A minibinder against a Bacillales spore coat protein

We began with a 68-residue, three-helix minibinder that laid its first two helices against a helical surface of its target, a spore coat protein from Bacillales. Every structure and every effect on binding that follows was computed rather than measured.

The target sequence: MNRELDYDSEYESGDELSEKSLEQVLQMSLQRENEMMRTYLITAERVHNNDELQNQLRNFAEGNAKRSRQLIDVLNKNL

The starting binder: NKDKFFIRILSIILKSFKKSSKKGGPTDDDIINARQLLINIFIVFLEKYPDVDPERLKKILKRFLKKV

Predicted structure:
């Protein structure tokens, strides 16, 4: 009598459960990068008479966009 | 075990970074972005798993930051 076969998702392959959770972590990171990018760009539009600050905010947003592309590449390889 | 899971995720990101660097090595900007990506994953992981010990994950993160 083998209760392990009857009971469960814990009996599932750790690789399959880990894969869905891994995708979720990567998707959450991608969402965070996109949200921060939007915030930097919106804030840059509100900056007046300070070109240096405005440019720095746009540079931060470029960093977010670059990291978002890297996350999309990782997600597309179905890791 | 959440520590092993975190390590696996960071390893995937580090592997992707090193693979993309083959064409003449990483620029300083590439290194900064890779480190920031590892940090952002750490933050998101703690949000998803609020019961894990942040200090243990911080030690893991620091080891990976040195490998970038």
């Amino acid at each position: 009598m083998n209760r392990e076969l009857d009971y469960d998702s814990e009996y599932e392959s750790g690789d399959e459960l880990s894969e869905k959770s891994l995708e979720q972590v990567l998707q959450m990171s991608l969402q965070r990068e996109n949200e921060m990018m939007r915030t930097y760009l919106i804030t840059a539009e509100r900056v007046h008479n300070n070109d240096e600050l405005q440019n720095q905010l746009r540079n931060f947003a470029e960093g977010n966009a670059k990291r978002s592309r890297q996350l999309i590449d990782v997600l597309n390889k179905n890791l | 075990n959440k520590d092993k899971f975190f390590i696996r995720i960071l390893s995937i990101i580090l592997k992707s970074f090193k693979k993309s660097s083959k064409k003449g090595g990483p620029t300083d900007d590439d290194i900064i972005n890779a480190r920031q990506l590892l940090i952002n994953i750490f933050i998101v992981f703690l949000e998803k798993y609020p019961d894990v010990d942040p200090e243990r994950l911080k030690k893991i993160l620091k080891r990976f930051l040195k490998k970038v």

From the binder's first helix, Phe5, Ile9 and Ile12 gathered around target Leu22. From the second, Leu37 rested on target Arg67 and Leu71, while Val44, Phe45 and Lys48 covered target Val25. Salt bridges joined binder Arg8, Asp29 and Glu47 to target Glu19, Lys66 and Arg32, respectively. Each variant carried mutations in the binder and was compared with the parent, meaning the best design up to that point.

What isoleucine 13 to valine, aspartate 30 to proline and tyrosine 49 to phenylalanine produced was weaker predicted binding. Phe49, in a loop, reached target Glu16, but the shorter Val13 only grazed target Val74, and binder Ile12 came away from target Leu22. Proline lacks a backbone amide hydrogen, so it may also have unsettled the second helix.

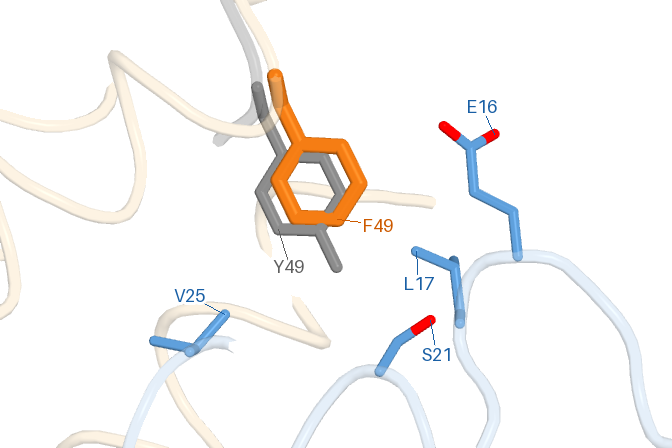
Tyrosine 49 to phenylalanine, with the old side chain in gray, the new one in orange, and target Glu16, Leu17, Ser21 and Val25 in blue. The close-ups each come from a single predicted structure, whose polar contacts are dashed; some don't hold up in repeat predictions, and the text doesn't count them.

The outcome of leucine 37 to lysine with glutamate 47 to aspartate was a large loss of predicted binding. The binder could no longer be placed reliably. Plausibly, lysine brought an unwelcome positive charge to the leucine's seat on target Arg67 and Leu71, while aspartate fell short of target Arg32.

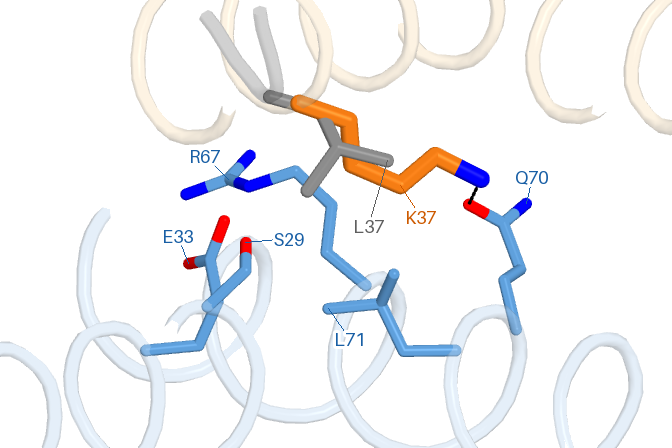
Leucine 37 to lysine, with target Glu33, Arg67 and Leu71.

From what the model said, isoleucine 9 to threonine with glutamate 47 to asparagine likely diminished binding. The smaller, more polar Thr9 kept target Leu22 but let go of Val25, and neutral Asn47 found nothing to replace the salt bridge to target Arg32. Either loss could have mattered.

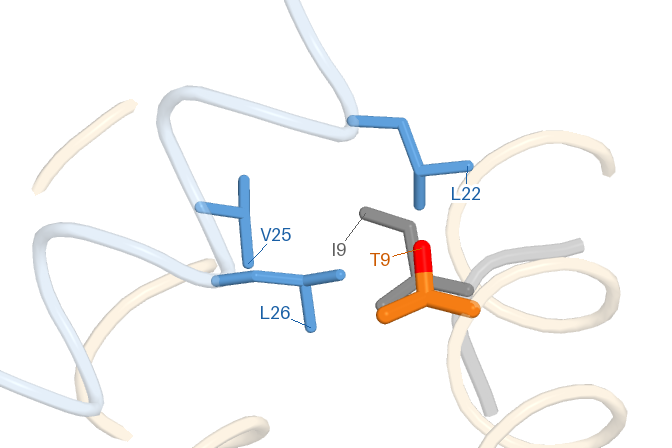
Isoleucine 9 to threonine, with target Leu22, Val25 and Leu26.

Bearing asparagine 1 to serine, glutamine 36 to glycine and lysine 62 to glutamate, the binder was predicted to bind less strongly. Positions 1 and 62 had no lasting target contact before or after. Gly36 gave up most of glutamine's contact with target Arg67, although binder Asn40 gained a hydrogen bond to the backbone of target Ser29. Glycine, a poor helix former, seemed the likeliest cause.

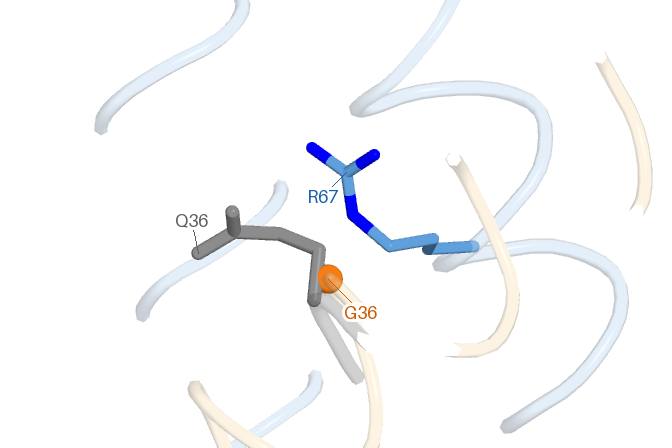
Glutamine 36 to glycine, beside target Arg67.

Introducing glutamate 47 to glutamine and lysine 48 to glutamate sharply lowered the predicted affinity. Gln47 lost the salt bridge to target Arg32. Glu48 still hydrogen-bonded to target Gln24, but no longer lay across Gln24, Val25 and Met28 as lysine had. This suggested that charge mattered at 47, and that lysine's long hydrocarbon stem was useful at 48.

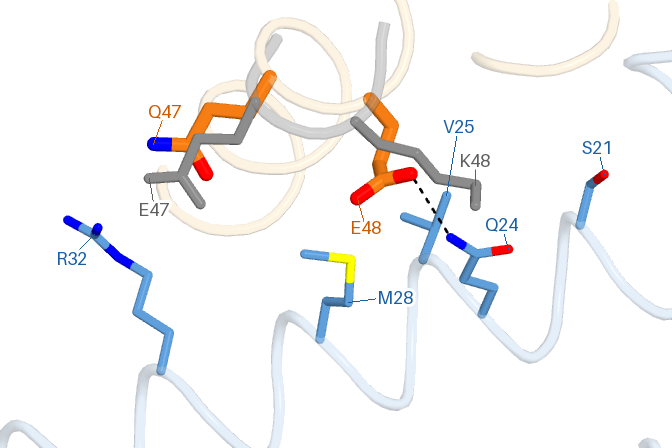
Glutamate 47 to glutamine and lysine 48 to glutamate, with target Gln24, Val25, Met28 and Arg32.

Next came leucine 37 to valine, isoleucine 41 to glutamine and glutamate 47 to lysine. Predicted binding was greatly diminished, and no dependable arrangement emerged. In the parent, Ile41 had lightly brushed target Val25, Leu26 and Ser29. The mutations probably eroded the second helix's hydrophobic face while setting a positive charge opposite target Arg32.

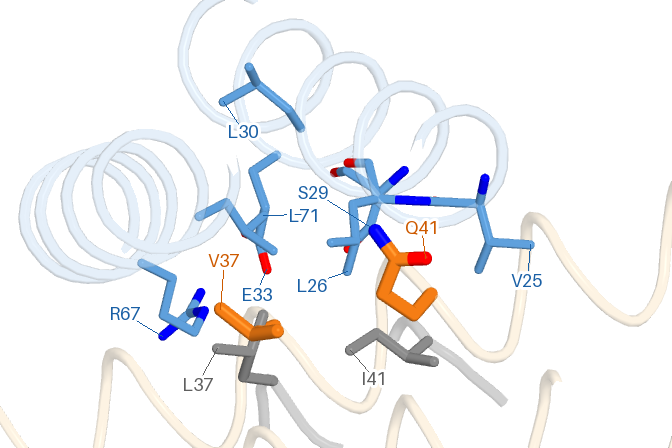
Leucine 37 to valine and isoleucine 41 to glutamine, overlaid on the parent's pose, with target Val25, Leu26, Arg67 and Leu71.

What arginine 8 to lysine, valine 44 to leucine and glutamate 47 to leucine produced was far weaker predicted binding. The parent's residues had supplied salt bridges to target Glu19 and Arg32, and packing against Val25, Met28 and Ser29. The variant's position was too uncertain to show what replaced them, though leucine could not have paired with a charge.

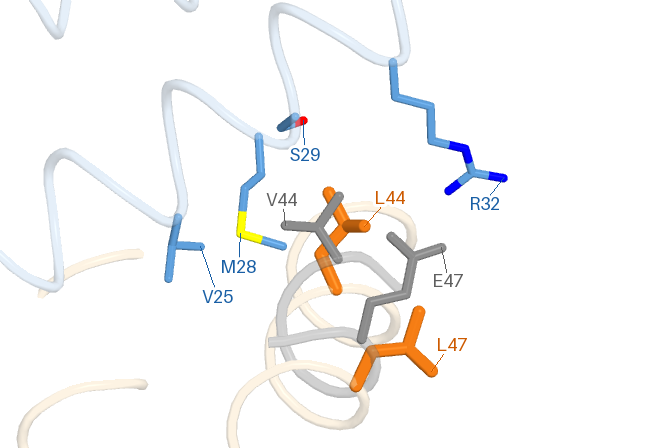
Valine 44 to leucine and glutamate 47 to leucine, with target Val25, Met28, Ser29 and Arg32.

The outcome of isoleucine 12 to phenylalanine with glutamine 36 to serine was a steep fall in computed binding. No trustworthy complex was obtained. Ile12 had nestled against target Leu22 and Leu79, where an aromatic ring may have been too bulky, and serine may have been too short to lean on target Arg67.

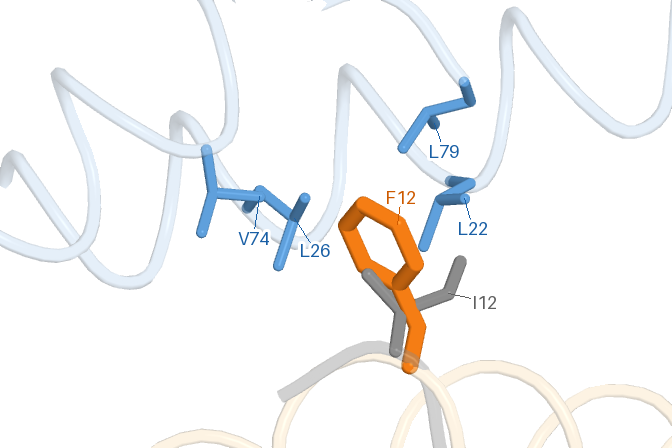
Isoleucine 12 to phenylalanine, with target Leu22, Leu26, Val74 and Leu79.

According to the model, glutamine 36 to aspartate with valine 44 to isoleucine likely enhanced binding. Asp36 stayed against target Arg67 and added a salt bridge to it, although binder Asn33 stopped packing there. Ile44, one carbon larger, kept target Met28 and Ser29 and traded Val25 for Arg32. The new charge pair or the longer reach could have helped, and both mutations passed into the new parent.

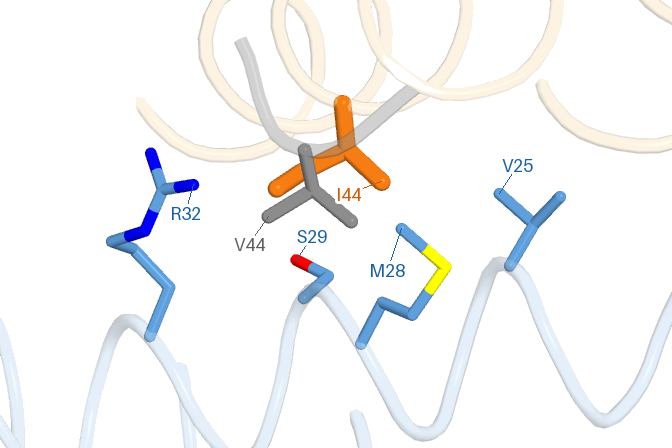
Valine 44 to isoleucine, with target Val25, Met28, Ser29 and Arg32.

Bearing phenylalanine 5 to tyrosine and asparagine 40 to aspartate, the binder was expected to bind far less strongly. It found no well-defined position. Asn40 had hydrogen-bonded to target Glu33, which an aspartate would probably repel, and tyrosine added a hydroxyl to a ring that had rested on target Leu17, Ser21 and Leu22.

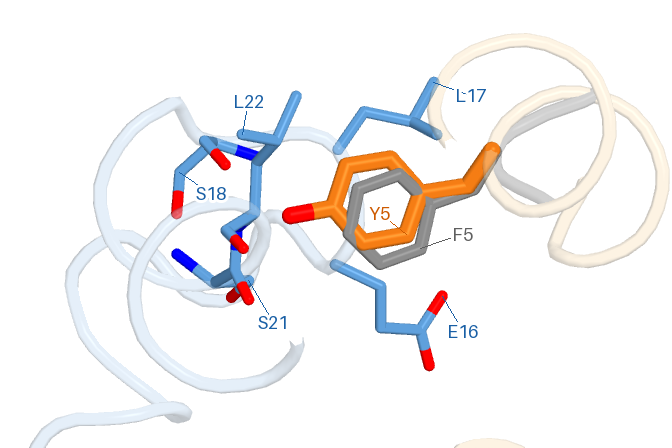
Phenylalanine 5 to tyrosine, overlaid on the parent's pose, with target Leu17, Ser21 and Leu22.

Introducing lysine 2 to leucine and glutamate 47 to aspartate lowered the computed affinity. Leu2 gave up a salt bridge that lysine made to target Glu16 in this parent. Asp47 lost the one to target Arg32 and merely skimmed Met28, suggesting that the acid needed reach as well as charge. A new hydrogen bond from binder Ser16 to target Gln70 did not compensate.

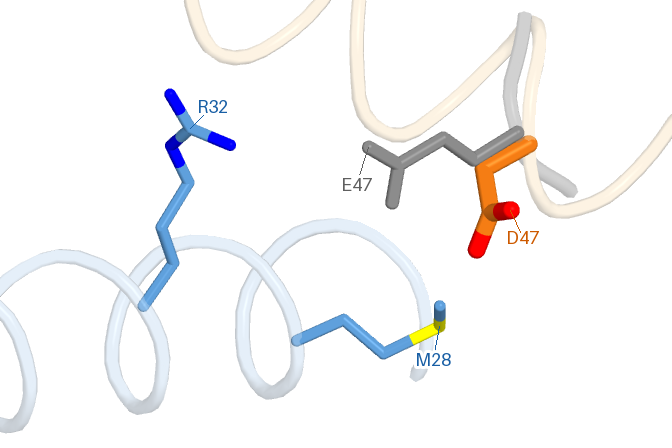
Glutamate 47 to aspartate, with target Met28 and Arg32.

Then came leucine 37 to phenylalanine with glutamate 47 to arginine. Modelled binding was severely diminished. Phe37 touched target Arg67, Gln70 and Leu71, just as leucine had, but Arg47 put a like charge beside target Arg32, the more obvious suspect. Elsewhere, binder Ile13 and Asp36 lost their packing on target Val74 and Arg67, respectively.

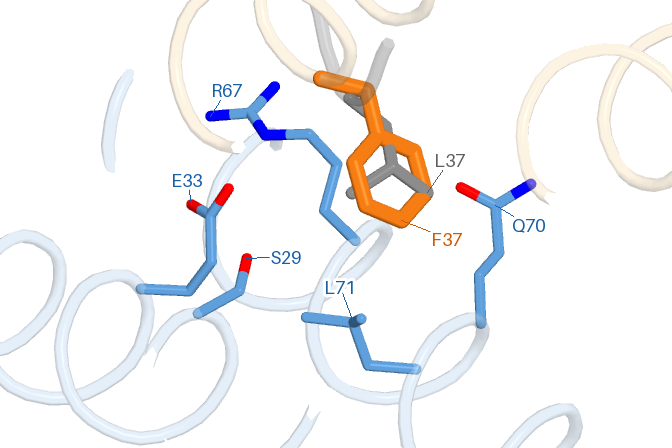
Leucine 37 to phenylalanine, with target Arg67, Gln70 and Leu71.

What aspartate 3 to glutamate and alanine 34 to glutamine produced was tighter predicted binding. Neither position touched the target consistently before or after, so the contacts did not explain the gain. Glutamate generally suits a helix better than aspartate, but a role for that here was only a guess. This variant became the parent.

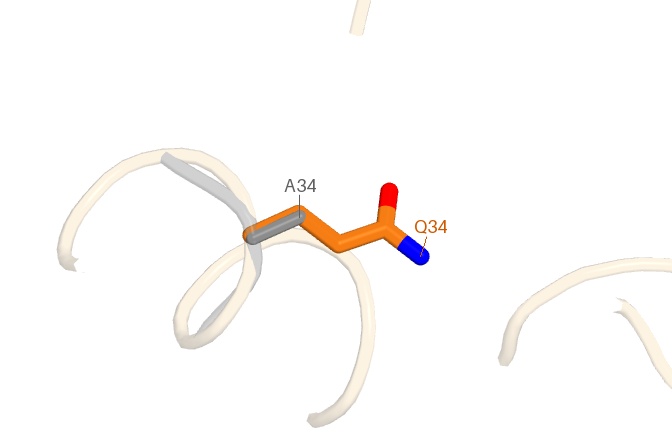
Alanine 34 to glutamine, with no target residue near enough to draw.

The outcome of lysine 2 to leucine, phenylalanine 5 to leucine and tyrosine 49 to phenylalanine was a gain in predicted binding. Position 2 had no stable contact in either design, and 49 stayed at the fringe. Leu5 kept target Leu22 and released Ser21. Binder Arg8 now also met Leu22, and Ile44 and Phe45 closed onto target Val25, although Asp36 lost its salt bridge and Leu37 left target Gln70. Perhaps the smaller residue at 5 let the helices settle differently. All three mutations were carried forward.

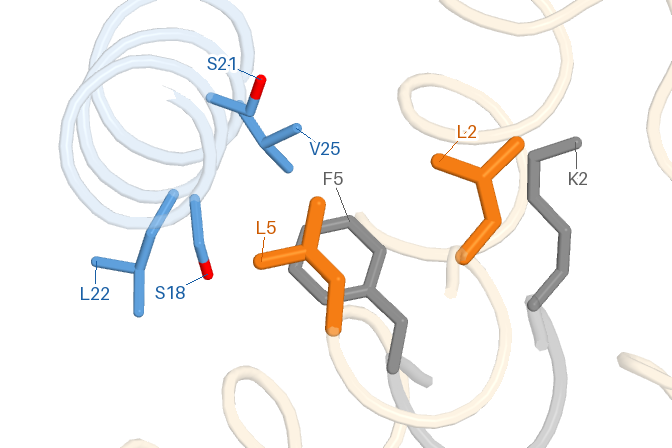
Phenylalanine 5 to leucine and lysine 2 to leucine, with target Ser18, Ser21, Leu22 and Val25.

By the model's account, isoleucine 44 to lysine with glutamate 47 to leucine likely diminished binding a great deal. The binder's placement became unreliable. Lysine presumably brought a charge onto target Val25 and Met28, close to Arg32, just as that arginine lost its acidic partner.

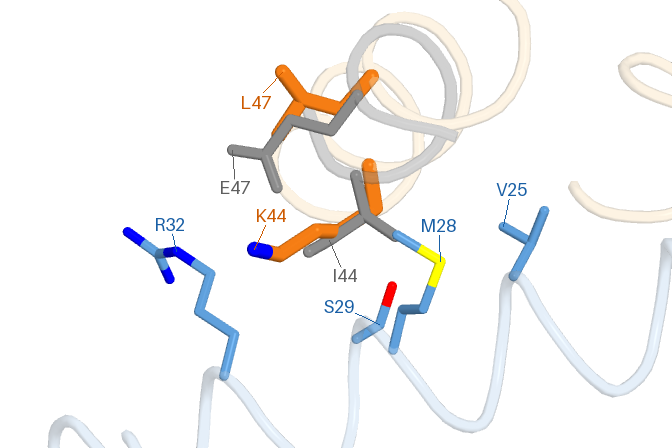
Isoleucine 44 to lysine and glutamate 47 to leucine, with target Val25, Met28, Ser29 and Arg32.

Bearing isoleucine 13 to valine and glutamine 34 to asparagine, the binder had about the same predicted affinity. In this parent, Gln34 hydrogen-bonded to target Gln70, and Asn34 did likewise. Val13 lost a backbone hydrogen bond to Gln70 and only brushed target Leu26. New links, from binder Asp30 to target Lys66 and from binder Asn33 to Lys66 and Gln70, may have offset that. The parent was retained.

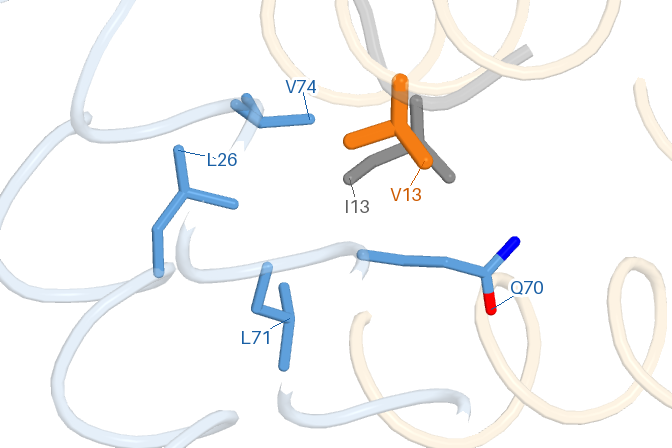
Isoleucine 13 to valine, with target Leu26, Gln70, Leu71 and Val74.

Leucine 5 to phenylalanine was examined with isoleucine 44 to valine, restoring two starting residues. Predicted binding was diminished. Phe5 touched more of the target, adding Ser18 and Ser21, but Val44 no longer reached target Arg32, and binder Glu47 lost its salt bridge to that residue. Isoleucine may have helped hold the arginine in this setting, although the starting design had formed the bridge with valine.

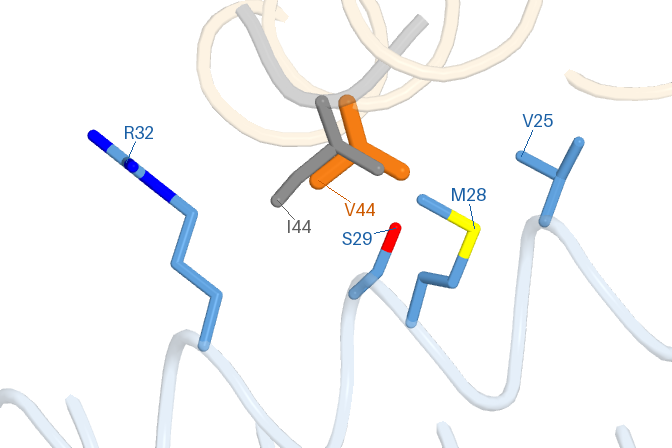
Isoleucine 44 to valine, with target Val25, Met28, Ser29 and Arg32.

The best design overall was therefore the standing parent, predicted to bind far better than the start. It carried lysine 2 to leucine, aspartate 3 to glutamate, phenylalanine 5 to leucine, alanine 34 to glutamine, glutamine 36 to aspartate, valine 44 to isoleucine and tyrosine 49 to phenylalanine.

Its sequence: NLEKLFIRILSIILKSFKKSSKKGGPTDDDIINQRDLLINIFIIFLEKFPDVDPERLKKILKRFLKKV

Its interface was modelled with confidence, even though binder Lys19 sat near the like charge of target Lys77.

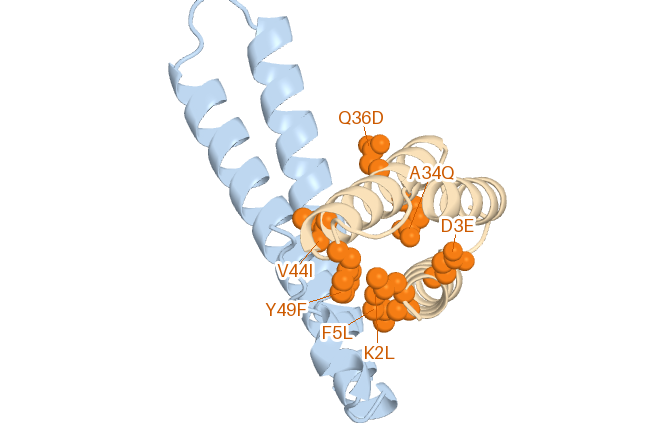
The whole final complex, with the target in pale blue, the binder in pale orange and the side chains that differ from the start as orange spheres.

So what did this target want? Mutations always came in groups, so the lessons for single positions remained inferences. The predictions favored aliphatic side chains over target Leu22, Val25 and Met28: leucine at binder position 5 and isoleucine at 9 and 44, supported by Phe45 and the stem of Lys48. They also favored leucine at 37, against target Arg67 and Leu71, though it was only ever replaced together with Glu47.

Around that core, they favored matched polar partners, most consistently glutamate at 47 facing target Arg32. Every variant that shortened it, neutralized it or reversed its charge fared worse. The best design also paired Arg8 with target Glu19, Asn33 and Asp36 with target Arg67, Gln34 with target Gln70, and Asn40 with target Glu33. The changes to avoid, on these predictions, were lysine at 37 or 44, an acid at 40 or 48, a bulky ring at 12, and proline or glycine within the second helix.